The target is a response regulator from Gammaproteobacteria, perhaps one domain of a longer protein. Proteins of this family typically act as switches, turned on by phosphorylation of an aspartate.

Target sequence: MKPLQRILHVEDDISIQEVTKLALEVVGGLEITSCDDGQAAIARAHEWQPDLVLLDVMMPGIDGPTTLAKLREQPSTQSIPVVFIPPHSRGC

The binder is a minibinder of 68 residues.

Starting design: DNTFRIVFPNGTIIELEADEGIEERLDELLKQAEKVIRENMSDEKADSMIRIIRVVIEFLKLLYKLQQ

Predicted starting complex, target first:
Amino acid sequence: MKPLQRILHVEDDISIQEVTKLALEVVGGLEITSCDDGQAAIARAHEWQPDLVLLDVMMPGIDGPTTLAKLREQPSTQSIPVVFIPPHSRGC
Amino acid sequence: DNTFRIVFPNGTIIELEADEGIEERLDELLKQAEKVIRENMSDEKADSMIRIIRVVIEFLKLLYKLQQ
Repeated sequence: MKPLQRILHVEDDISIQEVTKLALEVVGGLEITSCDDGQAAIARAHEWQPDLVLLDVMMPGIDGPTTLAKLREQPSTQSIPVVFIPPHSRGC
Repeated sequence: DNTFRIVFPNGTIIELEADEGIEERLDELLKQAEKVIRENMSDEKADSMIRIIRVVIEFLKLLYKLQQ
């Protein structure tokens, strides 16, 4: 048995990236990769093929809805569920 | 916008507001997500995806406890 439980986390705040990664890997035994923005997420989702994309709403560059639309246009990623997380104002 | 949202490939969207009392509503959201997942995936993929979503929900519950 070798289920790959991959989550791509899109978040520009490095502290939030680290906390989320620790929580999901330690608590859930999942594999987490982080990206800083939506453009990187589209490329990384194609390359790494996550099972779920976790999007923070507060991203510089292209926003969450645009990132989602582009993931749905790309055949390799169009079937991946996307979760939007509301902003955490305590990210520093 | 303070909304937690799951967007499935078939266009289904499950939403809830991230405010006080979110823990009970997250359990209800999980039930809704399970139904959508089982309707749209084979049993093997559905079981795996439901486990992923459950872990994410438990993480969100933890985050909201720490913020209090």

The site centers on the target's greasy strand residues, I7, L52, L54 and V82 to I85. Around them lie the loops at M1 to Q5, Q78 to P81 and P86 to S89, and a helix offering V19, T20, A23 and L24. In the starting design, the binder's strand 1 pairs with the target's edge at V82 and F84, while its helix 2 lies over I7, L52 and the helix residues. Every structure and effect described here is a model's prediction: likely, but not tested in the laboratory.

## M41N, R51Y and V56I

What happens when loop residue M41 turns polar, while on helix 2 charged R51 becomes aromatic and V56 grows slightly? The variant ranks far lower than the starting design, which remains the best design so far. The three original residues only graze the target, at P81, at Q5 and G28, and at I7. The model no longer places the variant with confidence, so there are no new contacts to read, and the old ones are too light to explain so large a drop.

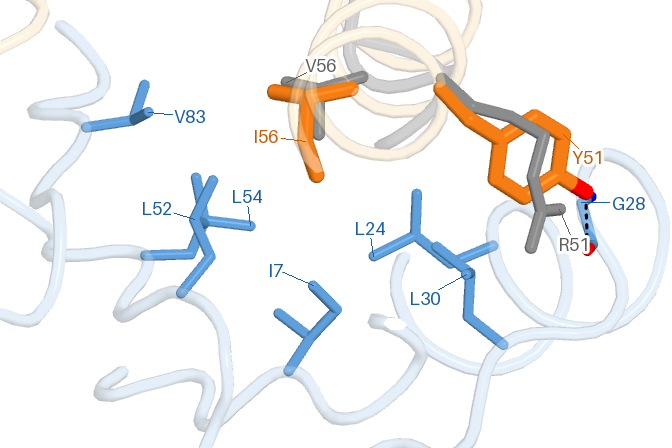
Close-up of R51Y and V56I, with the old side chains in gray, the new ones in orange and target residues including I7, G28 and L30 in blue. Each close-up shows one of several predicted models, with close polar atoms joined by dashes; only those that persist from model to model count as bonds in the text.

## A18L and F59Y

Can a loop alanine become a larger leucine, and helix 2's F59 gain a hydroxyl? This variant ranks about level with the best design so far, which is kept. L18 rests on the target's P86 as A18 did. Y59 still packs against T20, A23 and L24 and adds a hydrogen bond to T20, while the binder's F4 loses P86. Tyrosine probably fits because it keeps the aromatic ring.

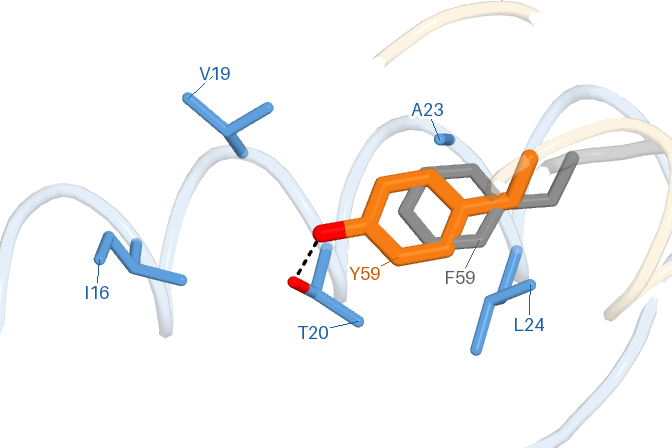
Close-up of F59Y beside the target's T20, A23 and L24.

## F4Y and Q67V

Now strand 1's F4 gains a hydroxyl, and Q67, near the end of helix 2, swaps its polar side chain for a small greasy one. Does the pair help? It ranks lower, and the starting design stays in place. Y4 keeps the target's P86 but loses V83. V67 packs on H88, where Q67 made a hydrogen bond. Valine's side chain cannot form that bond, which may be part of the cost, though the two changes are not separated.

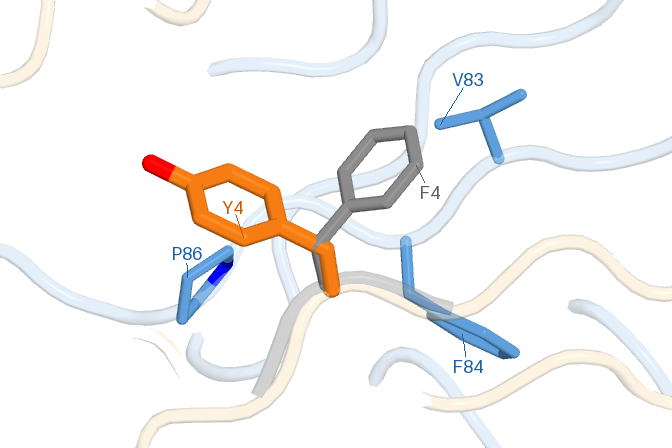
Close-up of F4Y near the target's V83, F84 and P86.

## D1F, V7Y and F8A

What if D1 becomes aromatic, V7 in the middle of strand 1 becomes a bulky tyrosine, and its neighbor F8 shrinks to alanine? The variant is predicted to destabilize the complex severely, and it is not carried forward. V7 is a central contact: it packs on the target's L68 and F84, and its backbone bonds to R72 and V82. With the changes, no trustworthy placement remains. Tyrosine's size at position 7 is a plausible culprit, but D1F and F8A came with it.

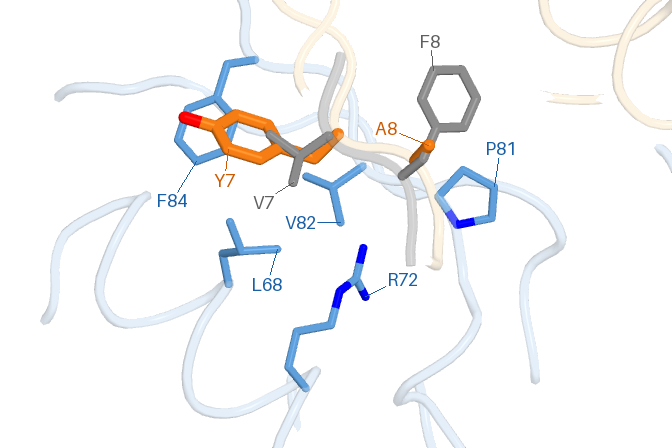
Close-up of V7Y and F8A near the target's L68, R72, V82 and F84.

## T3S, I52L and V55I

Here the changes are gentle: T3 on strand 1 loses a methyl group, and on helix 2 one greasy residue replaces another at 52 and at 55. Is that enough to matter? Yes: the variant ranks higher and becomes the best design so far. L52 keeps the target's Q5, I7 and L52 and adds L30. I55 holds G28 and L30 as before. Elsewhere L60 gains I85, while F4 gives up V83; S3 still only brushes F84 and P86. Keeping the helix greasy against a greasy surface probably helps, though no single change can claim the gain.

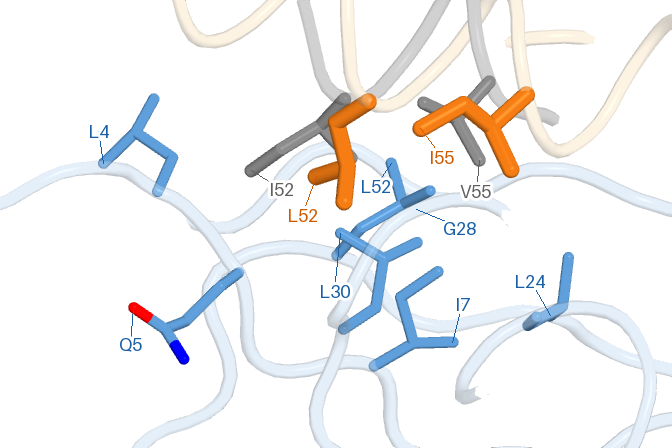
Close-up of I52L and V55I over the target's I7, G28, L30 and L52.

## F4Y and Q67L

Does F4Y fare differently on the new design, when Q67 becomes leucine rather than valine? This time the variant ranks about the same, so the best design so far is unchanged. Y4 packs on P86 just as F4 does. L67 stays on H88, and its backbone adds a hydrogen bond to the target's R90, while K45 lets go of L4. These small gains and losses may simply offset each other.

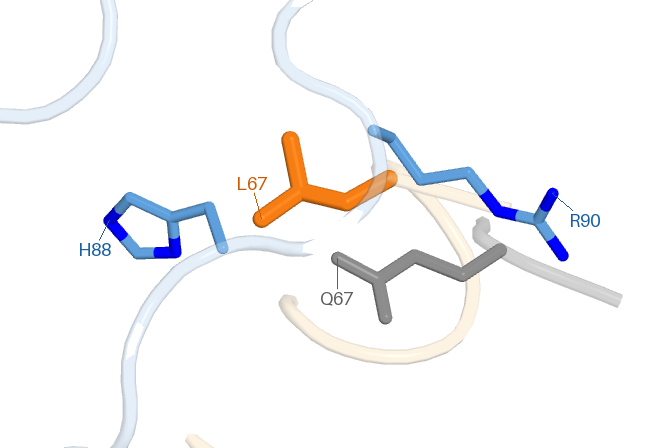
Close-up of Q67L near the target's H88 and R90, with the old binder laid onto the new pose.

## S3E, E24K and Q67L

What if Q67L comes instead with two changes of charge, S3E on strand 1 and E24K on helix 1? Again the ranking hardly moves, and the variant is set aside. E3 only skims F84 and P86, as S3 did, and residue 24 has no steady contact with the target before or after. L67 keeps H88, and K45 again loses L4. With so little contact at 3 and 24, charge there probably counts for little.

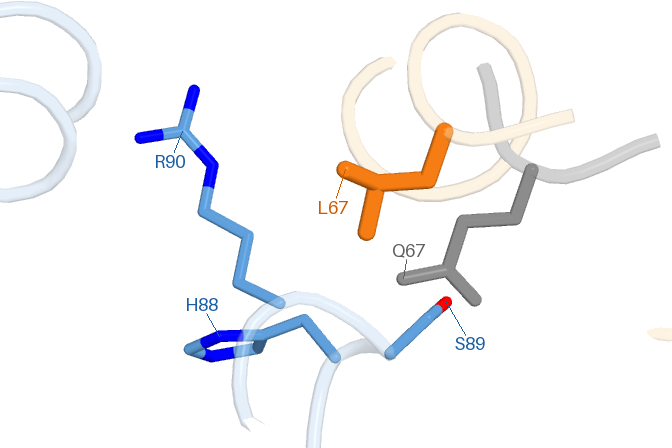
Close-up of Q67L near the target's H88, S89 and R90.

## F8P and M49F

Could strand 1 accept a proline at position 8 while helix 2's M49 becomes aromatic? The variant ranks far worse, and the best design so far stands. F8 had packed on the target's P81, and M49 on L4 and P81; the model now finds no dependable pose. Proline lacks the backbone hydrogen that strands use for pairing, so F8P may be the more damaging change, but the two were made together.

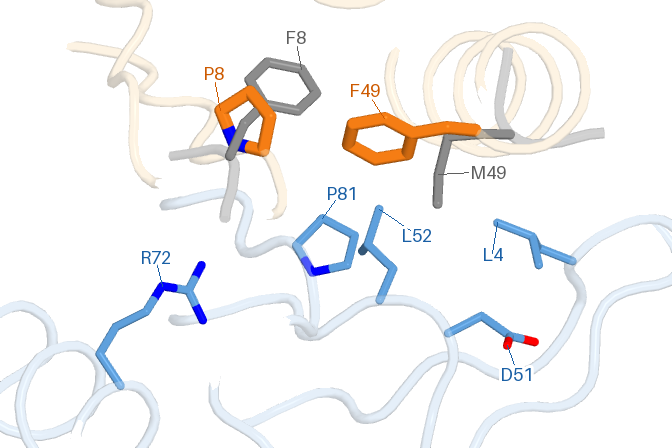
Close-up of F8P and M49F near the target's L4, R72 and P81.

## R51K, L63P and Q67T

All three changes sit on helix 2: a swap of one positive charge for another, a proline, and a small polar residue. How does the helix cope? The variant is predicted to weaken binding and is dropped. K51 packs on G28, but P63 and T67 both lose the target's H88. Elsewhere contacts shuffle: F4 gains I85 and M49 gains L52, K45 trades M1 for P3, L52 loses Q5, and I55 loses G28. Proline tends to disturb helices, which may account for some of this.

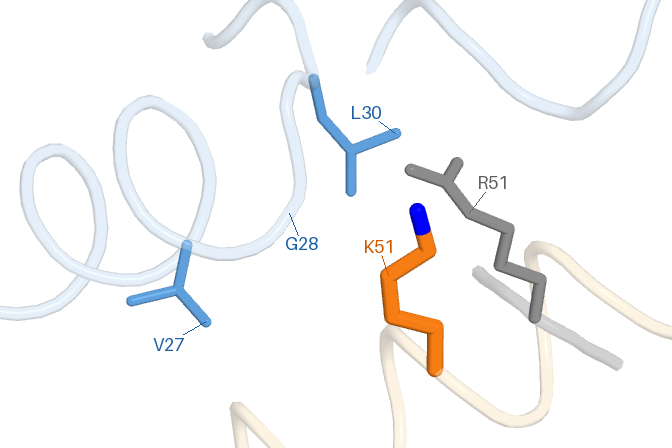
Close-up of R51K near the target's V27, G28 and L30.

## D1S, M49F and L52P

What does a proline do at position 52, in the stretch of helix 2 that covers the target's core, alongside D1S and M49F? The variant ranks far lower and is not kept. L52 had packed on Q5, I7, L30 and L52, and M49 on L4 and P81; none of this survives in a confident pose. A helix-disturbing proline amid those contacts is a likely cause, though M49F may share the blame.

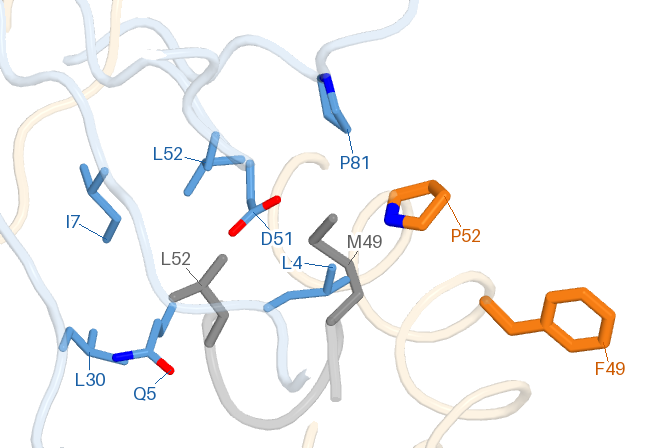
Close-up of M49F and L52P near the target's L4, I7, L52 and P81, with the variant laid onto the earlier design's pose.

## I6Y and Y64L

Can strand 1's I6 become a large tyrosine while helix 2's Y64 turns into a purely greasy leucine? The complex is predicted to be strongly destabilized, so the best design so far holds its place. I6 packs on the target's V83. Y64 packs on P87 and H88, and its side chain hydrogen-bonds to the backbone of P86 and P87. Leucine cannot make those bonds, and tyrosine may be too big at position 6, but without a reliable pose the two effects cannot be told apart.

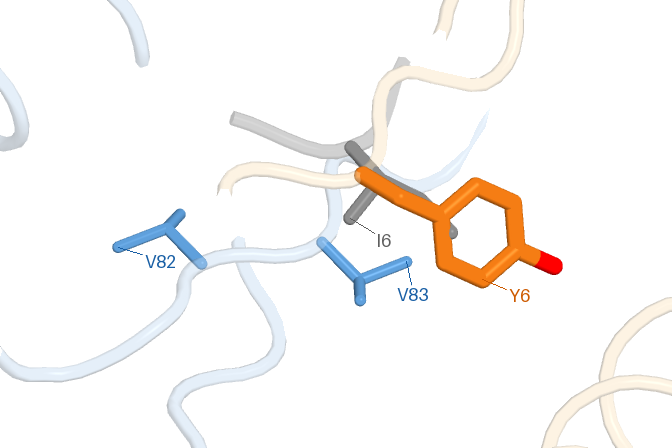
Close-up of I6Y near the target's V82 and V83.

## D1N, S48A and R51L

What if three polar or charged residues, D1 in the loop and S48 and R51 on helix 2, lose charge or polarity? The variant ranks worse and goes no further. S48's side chain had bonded to the backbone of the target's L4; A48 still packs there, but alanine has no hydroxyl to make the bond, a probable part of the loss. L51 has no lasting contact, N1 touches P86 and P87 as lightly as D1, and K45 and L52 lose M1 and Q5.

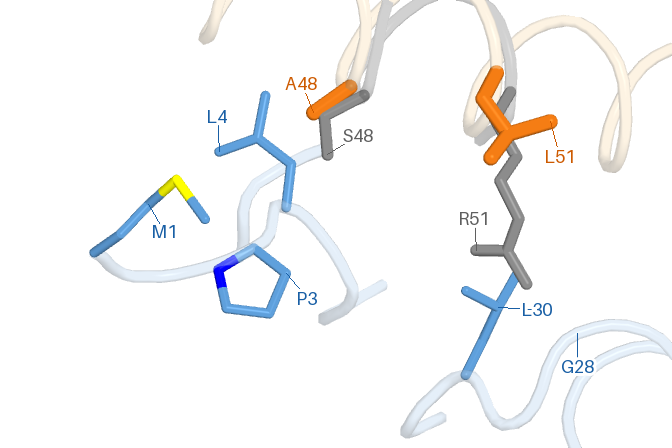
Close-up of S48A and R51L near the target's M1, L4, G28 and L30.

## D1S, K45E and Q67L

Does Q67L behave differently beside D1S and a charge reversal on helix 2, K45E? It does: this variant ranks higher and is the new best design so far. The contacts do not explain why. S1 loses its faint touch on P86 and P87, and E45 merely grazes L4, where K45 packed on both M1 and L4. L67 packs on H88 as Q67 did.

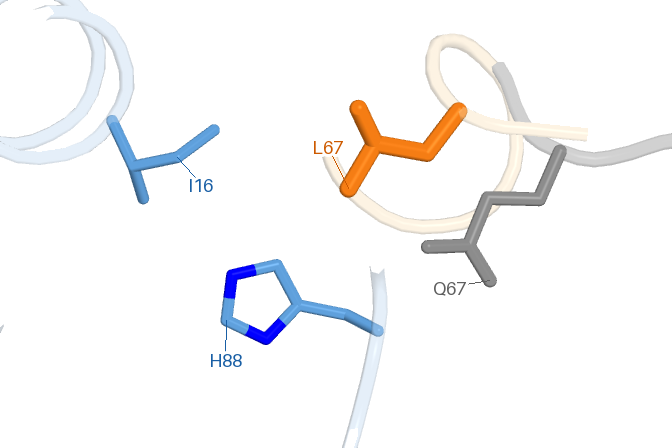
Close-up of Q67L near the target's I16 and H88, with the old binder laid onto the new pose.

## R5I and L16A

What happens when strand 1's charged R5 becomes greasy, and strand 2's L16, which faces no target residue, shrinks to alanine? The variant is predicted to strengthen binding and becomes the best design so far. I5 keeps both the packing on the target's F84 and the backbone pairing with it. F4 gains I85, though A18 loses P86 and Y64 loses H88 and its bond to P86. An uncharged side chain probably suits aromatic F84 better, but L16A may contribute too.

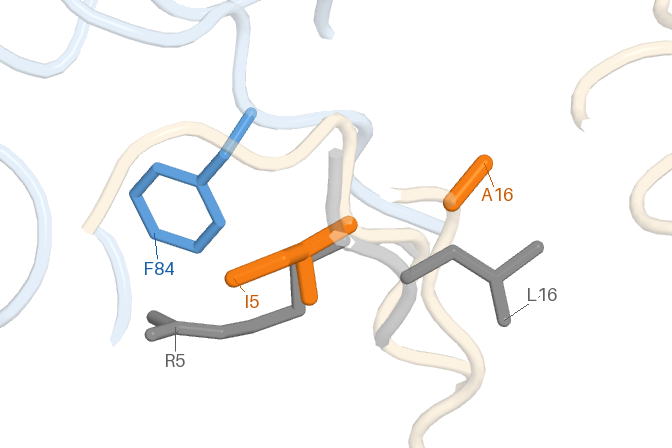
Close-up of R5I and L16A, with the target's F84.

## S3L, F8H and E45A

Would a greasier residue at 3, a more polar one at 8 and a smaller one at 45 be tolerated? No, the variant ranks far lower, and the earlier design is retained. L3 and H8 touch the target as lightly as S3 and F8 did. A45 barely reaches M1, where E45 packed; E44 also loses M1, F4 loses I85 and L52 loses Q5. These losses look too modest for so steep a fall.

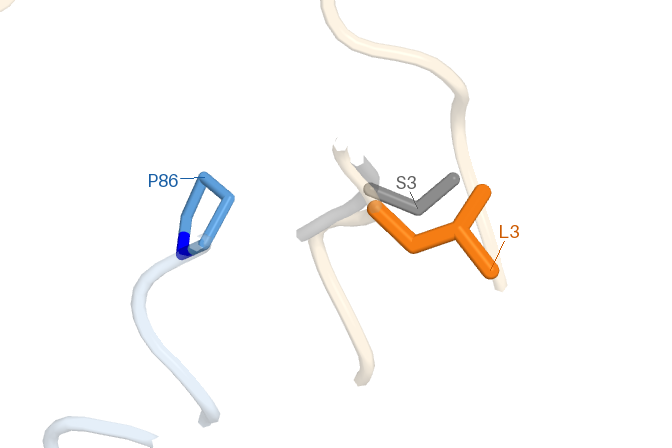
Close-up of S3L near the target's P86.

## S3E, F4Y and D47E

How much do an added charge at 3, a hydroxyl at 4 and a slightly longer acid at 47 matter? Very little: the variant ranks about equal, and the best design so far does not change. E3 still only brushes F84 and P86, Y4 packs on I85 and P86 exactly as F4 does, and residue 47 has no steady contact either way. The unchanged contacts fit the unchanged ranking.

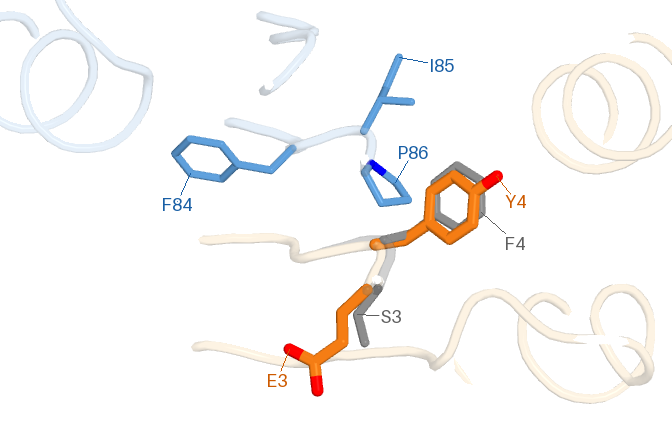
Close-up of S3E and F4Y near the target's F84, I85 and P86.

## N2D, A18N and S48N

Can S48 become a larger polar residue, alongside N2D and A18N in the loops? The variant ranks lower and is not adopted. N48 loses both the packing on L4 and the bond to its backbone, only grazing K2, and L52 lets go of L4 as well. There are gains: N18 packs on P86, V56 reaches L54, and Y64 regains P86's backbone and adds I85. They do not make up the difference, perhaps because asparagine is too large for serine's place.

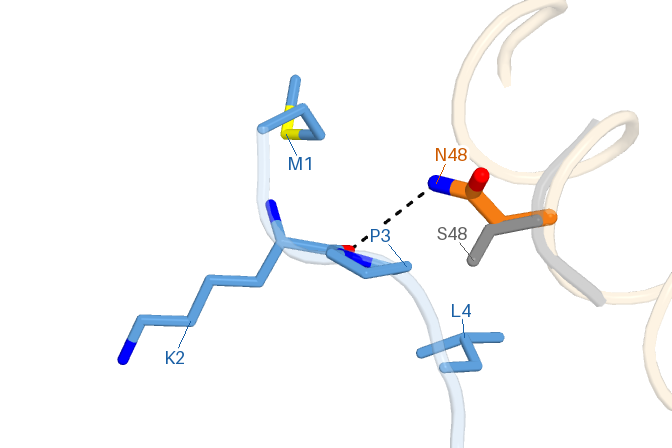
Close-up of S48N near the target's M1, K2, P3 and L4.

## The design that ranks best

The variant with R5I and L16A is the best overall, and ranks far better than the starting design. It also carries T3S, I52L, V55I, D1S, K45E and Q67L.

Final design: SNSFIIVFPNGTIIEAEADEGIEERLDELLKQAEKVIRENMSDEEADSMIRLIRIVIEFLKLLYKLLQ

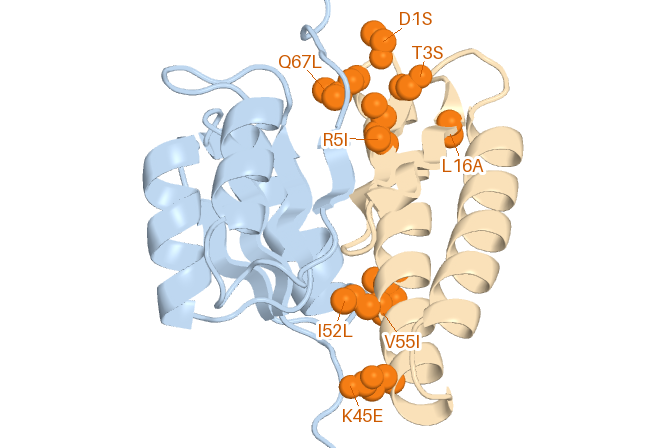
The whole final complex, with the target in pale blue, the binder in pale orange and the side chains that differ from the start as orange spheres.

## What this target wants from a binder

The predictions favor a greasy strand laid along the target's V82 to P86. Positions 5, 6 and 7 carry it: isoleucine at 5 against F84, isoleucine at 6 against V83, and valine at 7 against L68 and F84. The tyrosines tried at 6 and 7 both came in variants that fell far. Position 4 wants an aromatic residue, and tyrosine does about as well as phenylalanine. Position 8 is best left as phenylalanine: alanine, proline and histidine all appeared in variants that ranked far lower, though never alone.

On helix 2, leucine at 52 and isoleucine at 55 suit the greasy patch around I7, G28, L30 and L52, and an aromatic residue at 59 suits T20, A23 and L24. Serine at 48 seems worth keeping for its bond to L4's backbone, since alanine and asparagine there both came with lower rankings. Leucine at 67 packs on H88 and is at least tolerated. R51 touches little, yet every variant that replaced it ranked lower, so leaving it alone is the cautious choice.

What to avoid, on these predictions, is proline within strand 1 or helix 2, and bulky side chains where the strand lies close to the target. Position 3 makes little contact and accepts serine or glutamate. Because most changes were made in groups, these lessons are leanings rather than rules.